Client: The target is a DUF1499 domain-containing protein from Bronvirus, possibly just one domain of it: MGRGRGKDPSSPGGRSRDSRPGTRSAWEAKVAAKPKNAQEYAVQMAESLGWEVEKPNVWTNQGMHAAGIETLTMRKGDAYVYATFTWPNGRIRTVDVRVNGFHEDMFGSERKDKRKAMKEILEKYGK

The starting binder is this minibinder: MERSRRILKKFGLKNVEELEDEDALAIANHIAQEGKNKVISPRAKELFEEAQEYLSKGEVGEKFIEALEEFLEELYEEIKSQ

Predicted starting complex, target first:
């Protein structure tokens, strides 16, 4: 719809007073960033703490979905986190941490409060 | 899956007994993916390709597990010899 929309005032321009790019971008990003599941929470937390997040190659994850699992990796400095989640529900299952190539820490399905555990790992090893 | 967990311990994973079988398999496969280009042995390369073929079909049963485990043992020996 072009700039000539003035002839369509039933779509009031006044209601879109924040339509300019960037005007409320930071607020919208903050509100729209509410995670829909624990996997999304973990990704958002990792990125907010400066971790680079990526999935393994697409076909590897495709095969893991048959076992009900999705995986991803997170990297920051010398730290590397490999995480598994239920697929498609996105619940945290396991985390395996390497520092300078050495396995340093992990938690598995027995851990309670896995969102807190994930945050603690990302904070501890993301320094 | 006992063999898989012993292999993971050799690669340095801690607390592998706390993993469910599916999670141990995912981690084992990840290690295999990281090491696929470090093996010279034609047998190891064939084992990796066999395991990945099963995985690409979603066949994560006994045959996938055995191929993966044998590949990882070959990988470990090649890395250790360096």
């Amino acid at each position: 719809m072009g700039r000539g929309r003035g002839k369509d005032p039933s779509s009031p321009g006044g209601r879109s007073r924040d339509s300019r790019p960037g005007t409320r971008s930071a607020w919208e990003a903050k509100v729209a960033a509410k995670p829909k599941n624990a996997q999304e929470y973990a990704v958002q937390m990792a990125e907010s703490l400066g971790w680079e997040v990526e999935k393994p190659n697409v076909w590897t994850n495709q095969g893991m979905h048959a076992a009900g699992i999705e995986t991803l990796t997170m990297r920051k400095g010398d730290a590397y986190v490999y995480a598994t989640f239920t697929w498609p529900n996105g619940r945290i299952r396991t985390v395996d941490v390497r520092v300078n190539g050495f396995h340093e820490d992990m938690f598995g399905s027995e851990r309670k409060d896995k969102r807190k555990a994930m945050k603690e790992i990302l904070e501890k090893y993301g320094k | 899956m006992e063999r898989s967990r012993r292999i993971l311990k050799k690669f340095g994973l801690k607390n592998v007994e706390e993993l469910e079988d599916e999670d141990a398999l995912a981690i084992a496969n990840h290690i295999a993916q990281e090491g696929k280009n470090k093996v010279i042995s034609p047998r190891a390369k064939e084992l990796f390709e066999e395991a990945q073929e099963y995985l690409s079909k979603g066949e994560v049963g006994e045959k996938f597990i055995e191929a993966l485990e044998e590949f990882l043992e070959e990988l470990y020996e090649e890395i250790k010899s360096q």

What is the site like?

Consultant: It includes a helical patch of the target, from W59 to A67, and a face of strands carrying aromatic Y80 and Y82, charged R93, D96 and R98, and H103 and M106. A loop with S109 and E110 follows. All structures and effects here are computed, and none is confirmed by experiment. The starting binder, our first parent, cannot be placed on the target with confidence.

Client: How would you describe the impact of E22→Q with L55→V on binding?

Consultant: Negligible, most likely. The variant does acquire a defined pose: Q22, in the binder's second helix, hydrogen-bonds to the backbone of target A67 and rests against I69, while V55, in the third helix, meets target G63. These contacts bring no predicted advantage, so the parent stays.

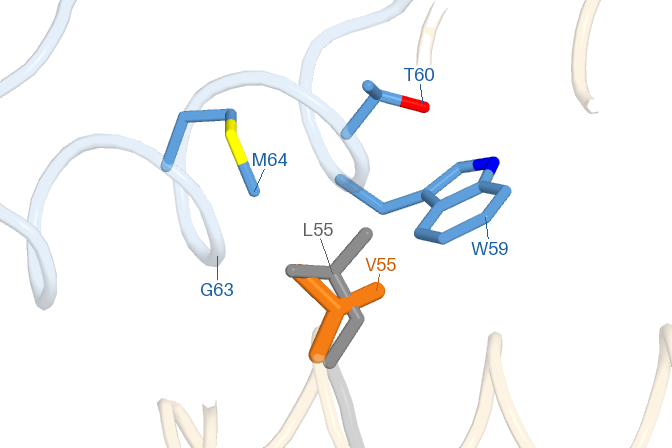
L55→V near target W59, T60, G63 and M64, with the old side chain gray, the new one orange and target residues blue. The close-ups each come from a single predicted structure, whose polar contacts are dashed; some don't hold up in repeat predictions, and the text doesn't count them.

Client: Which direction does binding move with L19→F and S56→V?

Consultant: Downward, in the prediction. A loop leucine becomes a bulkier aromatic, and a third-helix serine trades its hydroxyl for a branched hydrophobic group. The extra nonpolar surface yields no reliable pose, so there are no contacts to explain the decline.

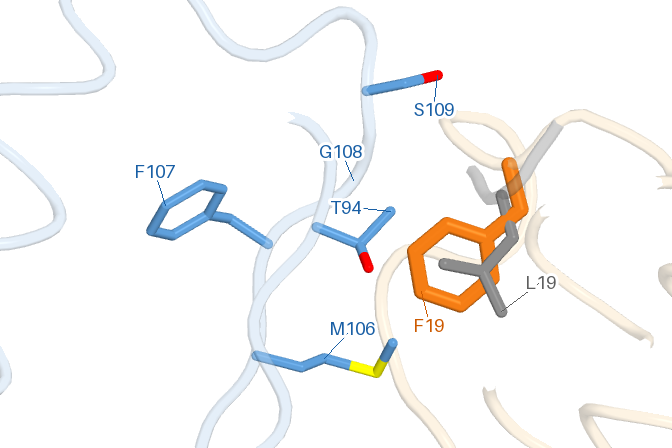
L19→F with target T94, M106, F107, G108 and S109.

Client: Does E20→S with E34→A improve binding, or is it a liability?

Consultant: It's a predicted liability. The binder gives up negative charge in the loop before its second helix and in that helix itself. That could matter against a site with arginines, but the placement remains uncertain and neither mutation can be singled out.

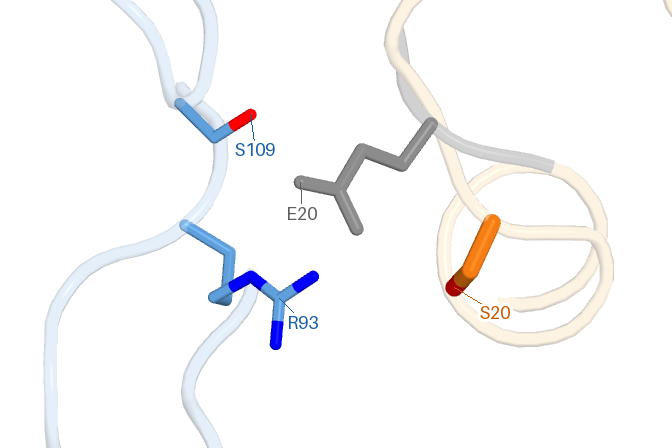
E20→S with target R93 and S109.

Client: Is the variant with L13→K and E34→W predicted to be the better binder here?

Consultant: No, predicted worse. A hydrophobic loop residue turns positive, and the helix glutamate becomes a large ring. With no dependable pose, I can't say which matters.

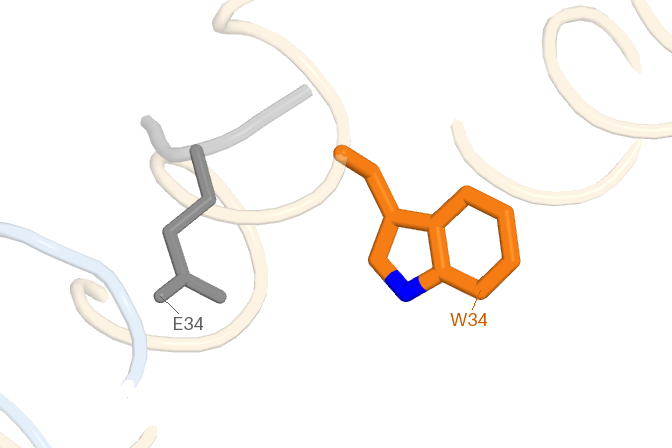
E34→W, with the old binder overlaid on the new pose and no target residue near enough to draw.

Client: What impact do E34→Q and V60→A have?

Consultant: Negative, most likely. Glutamine keeps glutamate's shape without its charge, and alanine trims a valine in the loop after the third helix. The binder's position is still unresolved, so the cause is open.

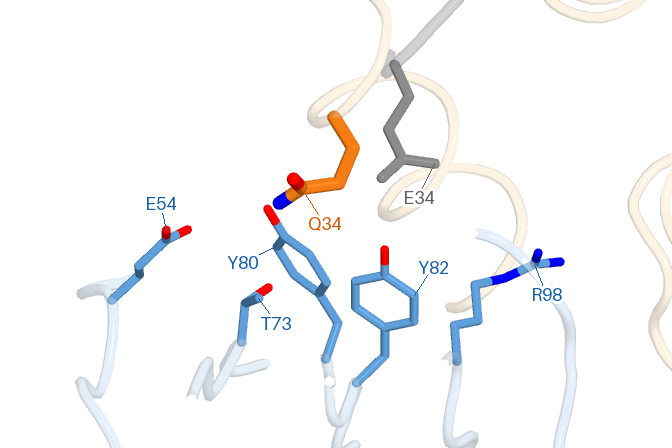
E34→Q with target E54, T73, Y80, Y82 and R98.

Client: Which way does binding go with D23→E and Q33→V?

Consultant: It is predicted to fall. Both sit in the second helix, where one lengthens an acid and the other replaces a polar amide with valine, which generally suits helices poorly. No trustworthy contacts emerge to test that idea.

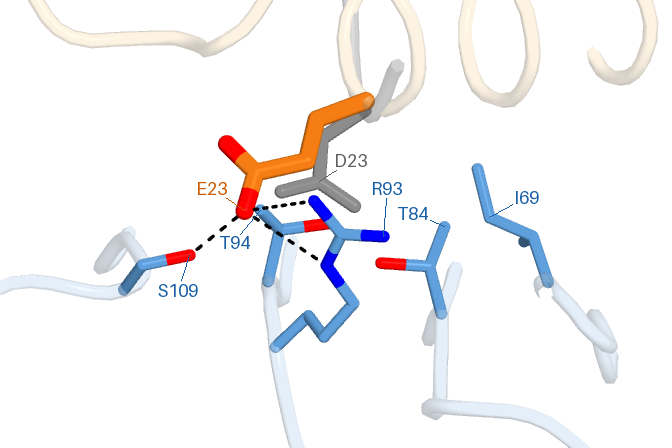
D23→E with target I69, T84, R93, T94 and S109.

Client: Is Q33→K alone an improvement or a liability?

Consultant: A liability, as modelled, and this time it belongs to one mutation. Lysine adds length and positive charge to the second helix, but without a settled pose I can't tie that to any target residue.

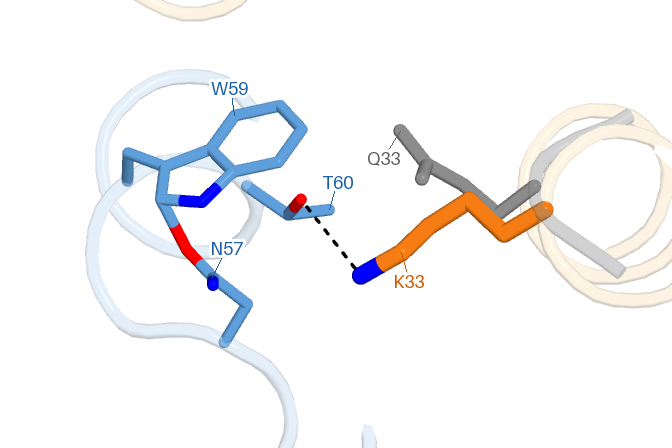
Q33→K with target N57, W59 and T60.

Client: Do V16→M and D23→W make the better binder?

Consultant: No, predicted worse. The loop gains a longer hydrophobic side chain, and the helix swaps a small acid for a bulky aromatic. The added bulk gives the binder no definite place on the target.

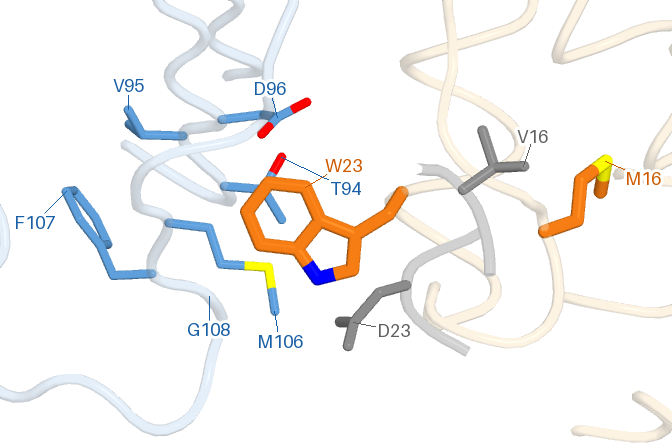
D23→W and V16→M, with the old binder overlaid on the new pose, beside target T94, V95, D96, M106, F107 and G108.

Client: How would you describe the impact of E34→L?

Consultant: Negative, most likely. Leucine is comfortable in helices, so I suspect the loss of the acidic group. That fits the variants with alanine, tryptophan and glutamine here, although those carry other mutations and none has a reliable pose.

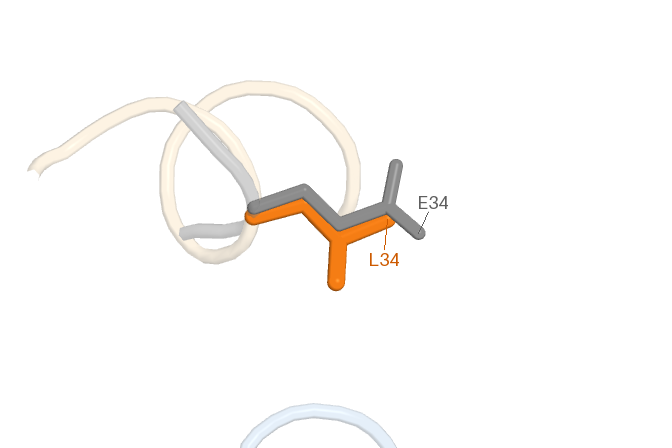
E34→L, with the old binder overlaid on the new pose and no target residue within drawing range.

Client: Where does binding move with L13→I and D23→N?

Consultant: Downward, by the prediction. These are conservative mutations: one shifts a branch point in the loop, and the other neutralizes a helix acid. The pose stays uncertain and offers no explanation.

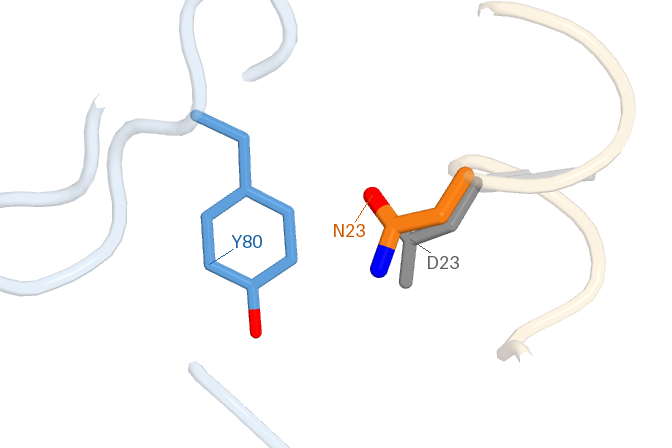
D23→N, with the old binder overlaid on the new pose, beside target Y80.

Client: Do E22→W and A26→R help binding or hurt it?

Consultant: They are expected to hurt. They put large side chains a turn apart on the same face of the second helix. Crowding is conceivable, but there is no firm placement to confirm it.

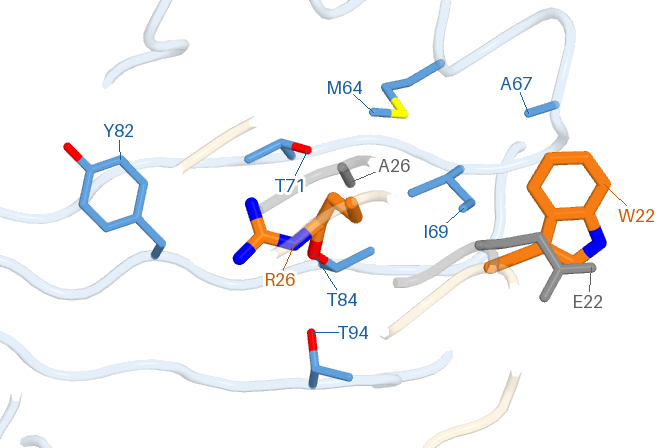
A26→R and E22→W with target M64, A67, I69, T71, Y82, T84 and T94.

Client: Is the G12→A, L13→K variant predicted to bind better?

Consultant: No, predicted worse. Alanine restricts the loop's backbone where glycine leaves it free, and lysine again replaces the hydrophobic leucine. Either could contribute, and the binder remains unplaced. The starting sequence is still the parent.

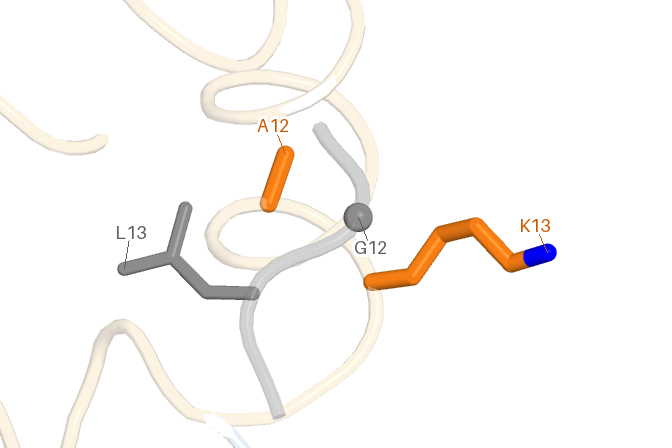
L13→K and G12→A, with the old binder overlaid on the new pose and no target residue close enough to show.

Client: What is the impact of E22→Q together with I27→L?

Consultant: Positive, most likely, and this variant becomes the parent. The binder now has a defined pose, with its second helix against the target's strands. Q22 lies against target I69 and R93, and L27 against Y82 and D96. Leucine branches farther from the backbone than isoleucine, which may suit both the helix and the tyrosine ring. Q22 appears in both variants with a pose so far, but neither mutation is tested alone, so the credit goes to the pair.

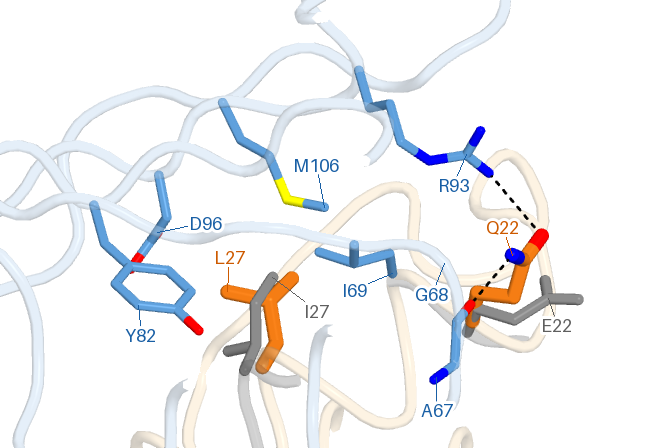
E22→Q and I27→L with target A67, G68, I69, Y82, R93, D96 and M106.

Client: Which direction does binding move with R5→K and Q33→D?

Consultant: Nowhere; the prediction stays about flat, and the parent is kept. Position 5, in the first helix, makes no lasting target contact with either residue. Binder Q33 hydrogen-bonds to target T60, and the shorter aspartate loses that contact. I infer that this bond adds little, though the earlier lysine result cautions against assuming any residue will do.

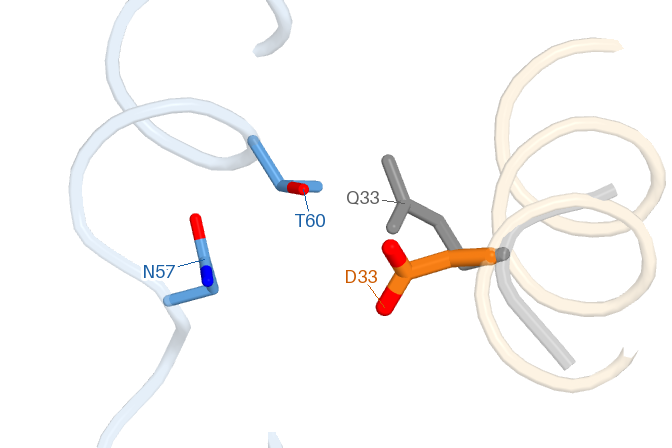
Q33→D with target N57 and T60.

Client: Does E34→K improve binding, or is it a liability?

Consultant: It's a large predicted liability. In the parent, E34 forms a salt bridge with target R98, and with lysine there the whole pose becomes unreliable. Reversing the charge presumably turns attraction into repulsion. A need for negative charge here also fits all the earlier replacements of E34.

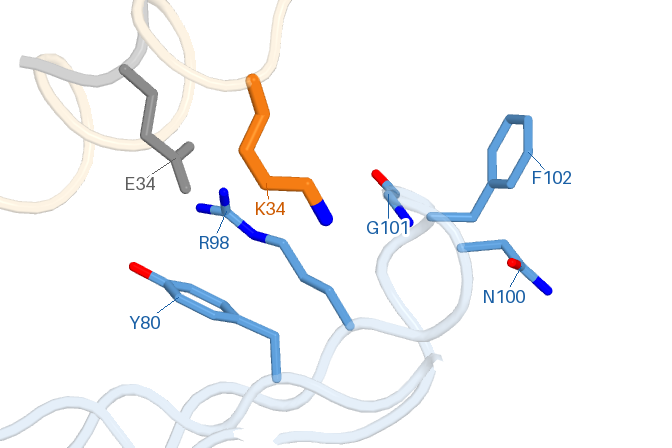
E34→K, with the variant overlaid on the parent's pose, beside target Y80, R98, N100, G101 and F102.

Client: Is the E18→N variant predicted to be the better binder here?

Consultant: Yes, predicted far better, and it is the new parent. E18, in the loop before the second helix, only grazes target S109. N18 uses its backbone to hydrogen-bond with S109, including that residue's own backbone, and nestles against target E110. Elsewhere, binder N15 gains a hydrogen bond to E110, and binder L13 reaches target D96. Probably, removing a negative charge near E110 lets the two loops approach, with the shorter side chain easing the fit.

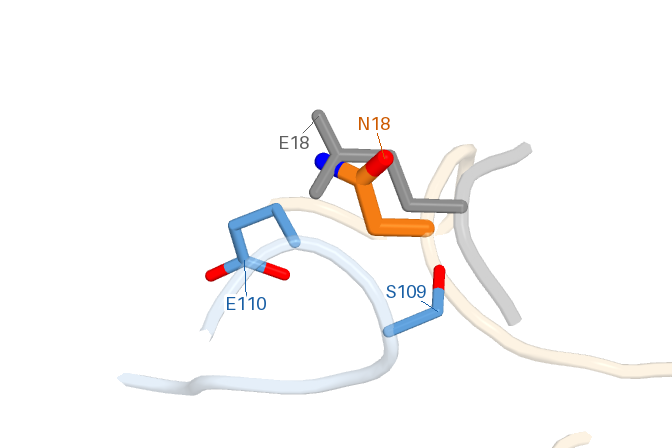
E18→N with target S109 and E110.

Client: How would you describe the impact of A24→I with V60→L?

Consultant: Positive, most likely, so both carry forward. Position 24, in the second helix, has no steady hold on the target before or after. Binder V60 sits against target A67, whereas L60 only brushes G63 and A67. Binder L55 shifts from target M64 to T60, and binder L13 leaves target D96. These contacts don't explain the gain. Better packing within the binder is possible, but that is a guess.

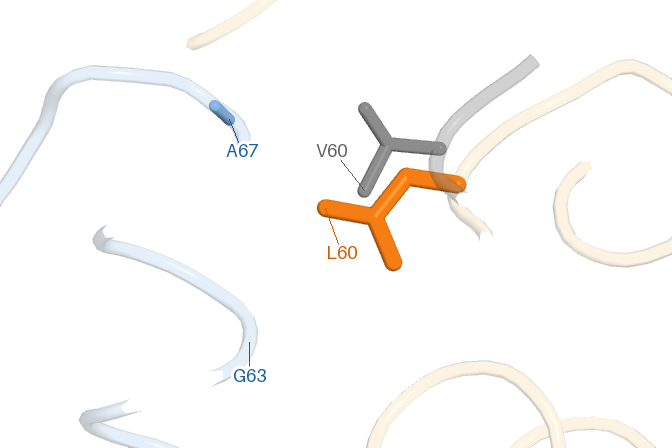
V60→L with target G63 and A67.

Client: Which way does binding move with L13→K and L60→M?

Consultant: Downward, as predicted, so the parent stands. Binder L13 lies against target H103 and M106. K13 keeps those contacts and adds a salt bridge to target D96, but also brings its positive charge close to R98. M60 goes beyond leucine's light touch to pack against target M64 and A67. Binder K14 gains packing with target H103, and A26 with M64, while N15 loses its contact with M106 and its hydrogen bond to E110. Repulsion and a displaced loop may outweigh the additions. Every K13 variant fares worse, but always with a second mutation.

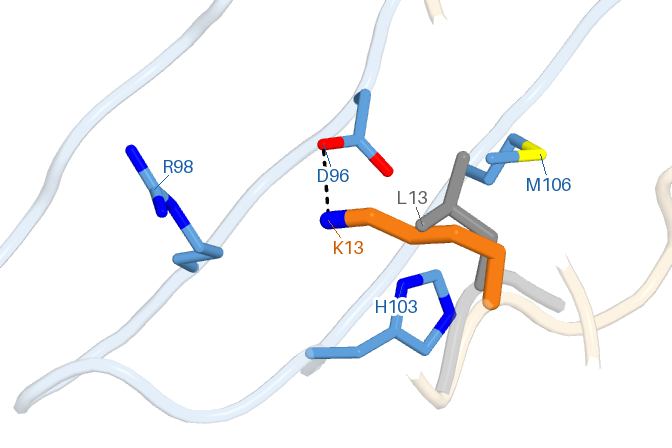
L13→K with target D96, R98, H103 and M106.

Client: Which design is best overall?

Consultant: The one with E18→N, E22→Q, A24→I, I27→L and V60→L. It has a confidently modelled interface and is predicted to bind far better than the start.

Its sequence is: MERSRRILKKFGLKNVENLEDQDILALANHIAQEGKNKVISPRAKELFEEAQEYLSKGELGEKFIEALEEFLEELYEEIKSQ

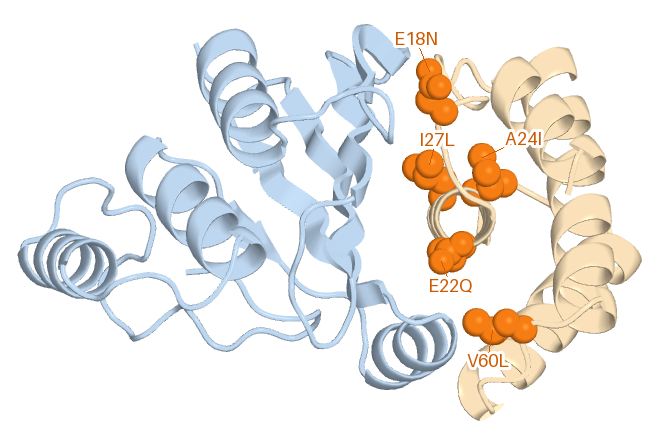
The final complex, with the target pale blue, the binder pale orange and side chains that differ from the start as orange spheres.

Client: So what does this target want from a binder?

Consultant: The predictions favor a helix across the target's strands, with acids facing its arginines. Binder E34 has the strongest support, pairing with target R98 and hydrogen-bonding to Y80. Binder E20 and D23 form salt bridges with target R93, though neither is tested alone. Between the charges, uncharged side chains fit: Q22 against target I69 and R93, L27 against Y82 and D96, and H30 against both tyrosines. Binder L25 adds contact with target M64, and small A26 hydrogen-bonds through its backbone to Y82.

In the preceding loop, the predictions favor a short, neutral polar residue at 18 beside target S109 and E110, with N15 also bonding to E110. Hydrophobic L13 and L19 cover target M106. On the target's helical patch, binder L55 meets T60 and G63, and S56 meets W59. I24 and L60 are favored as a pair, for unclear reasons.

Above all, the predictions argue against removing or reversing the charge at binder position 34, and against glutamate at 18 near the target's E110. More tentatively, avoid lysine at 13, where reaching target D96 also means approaching R98.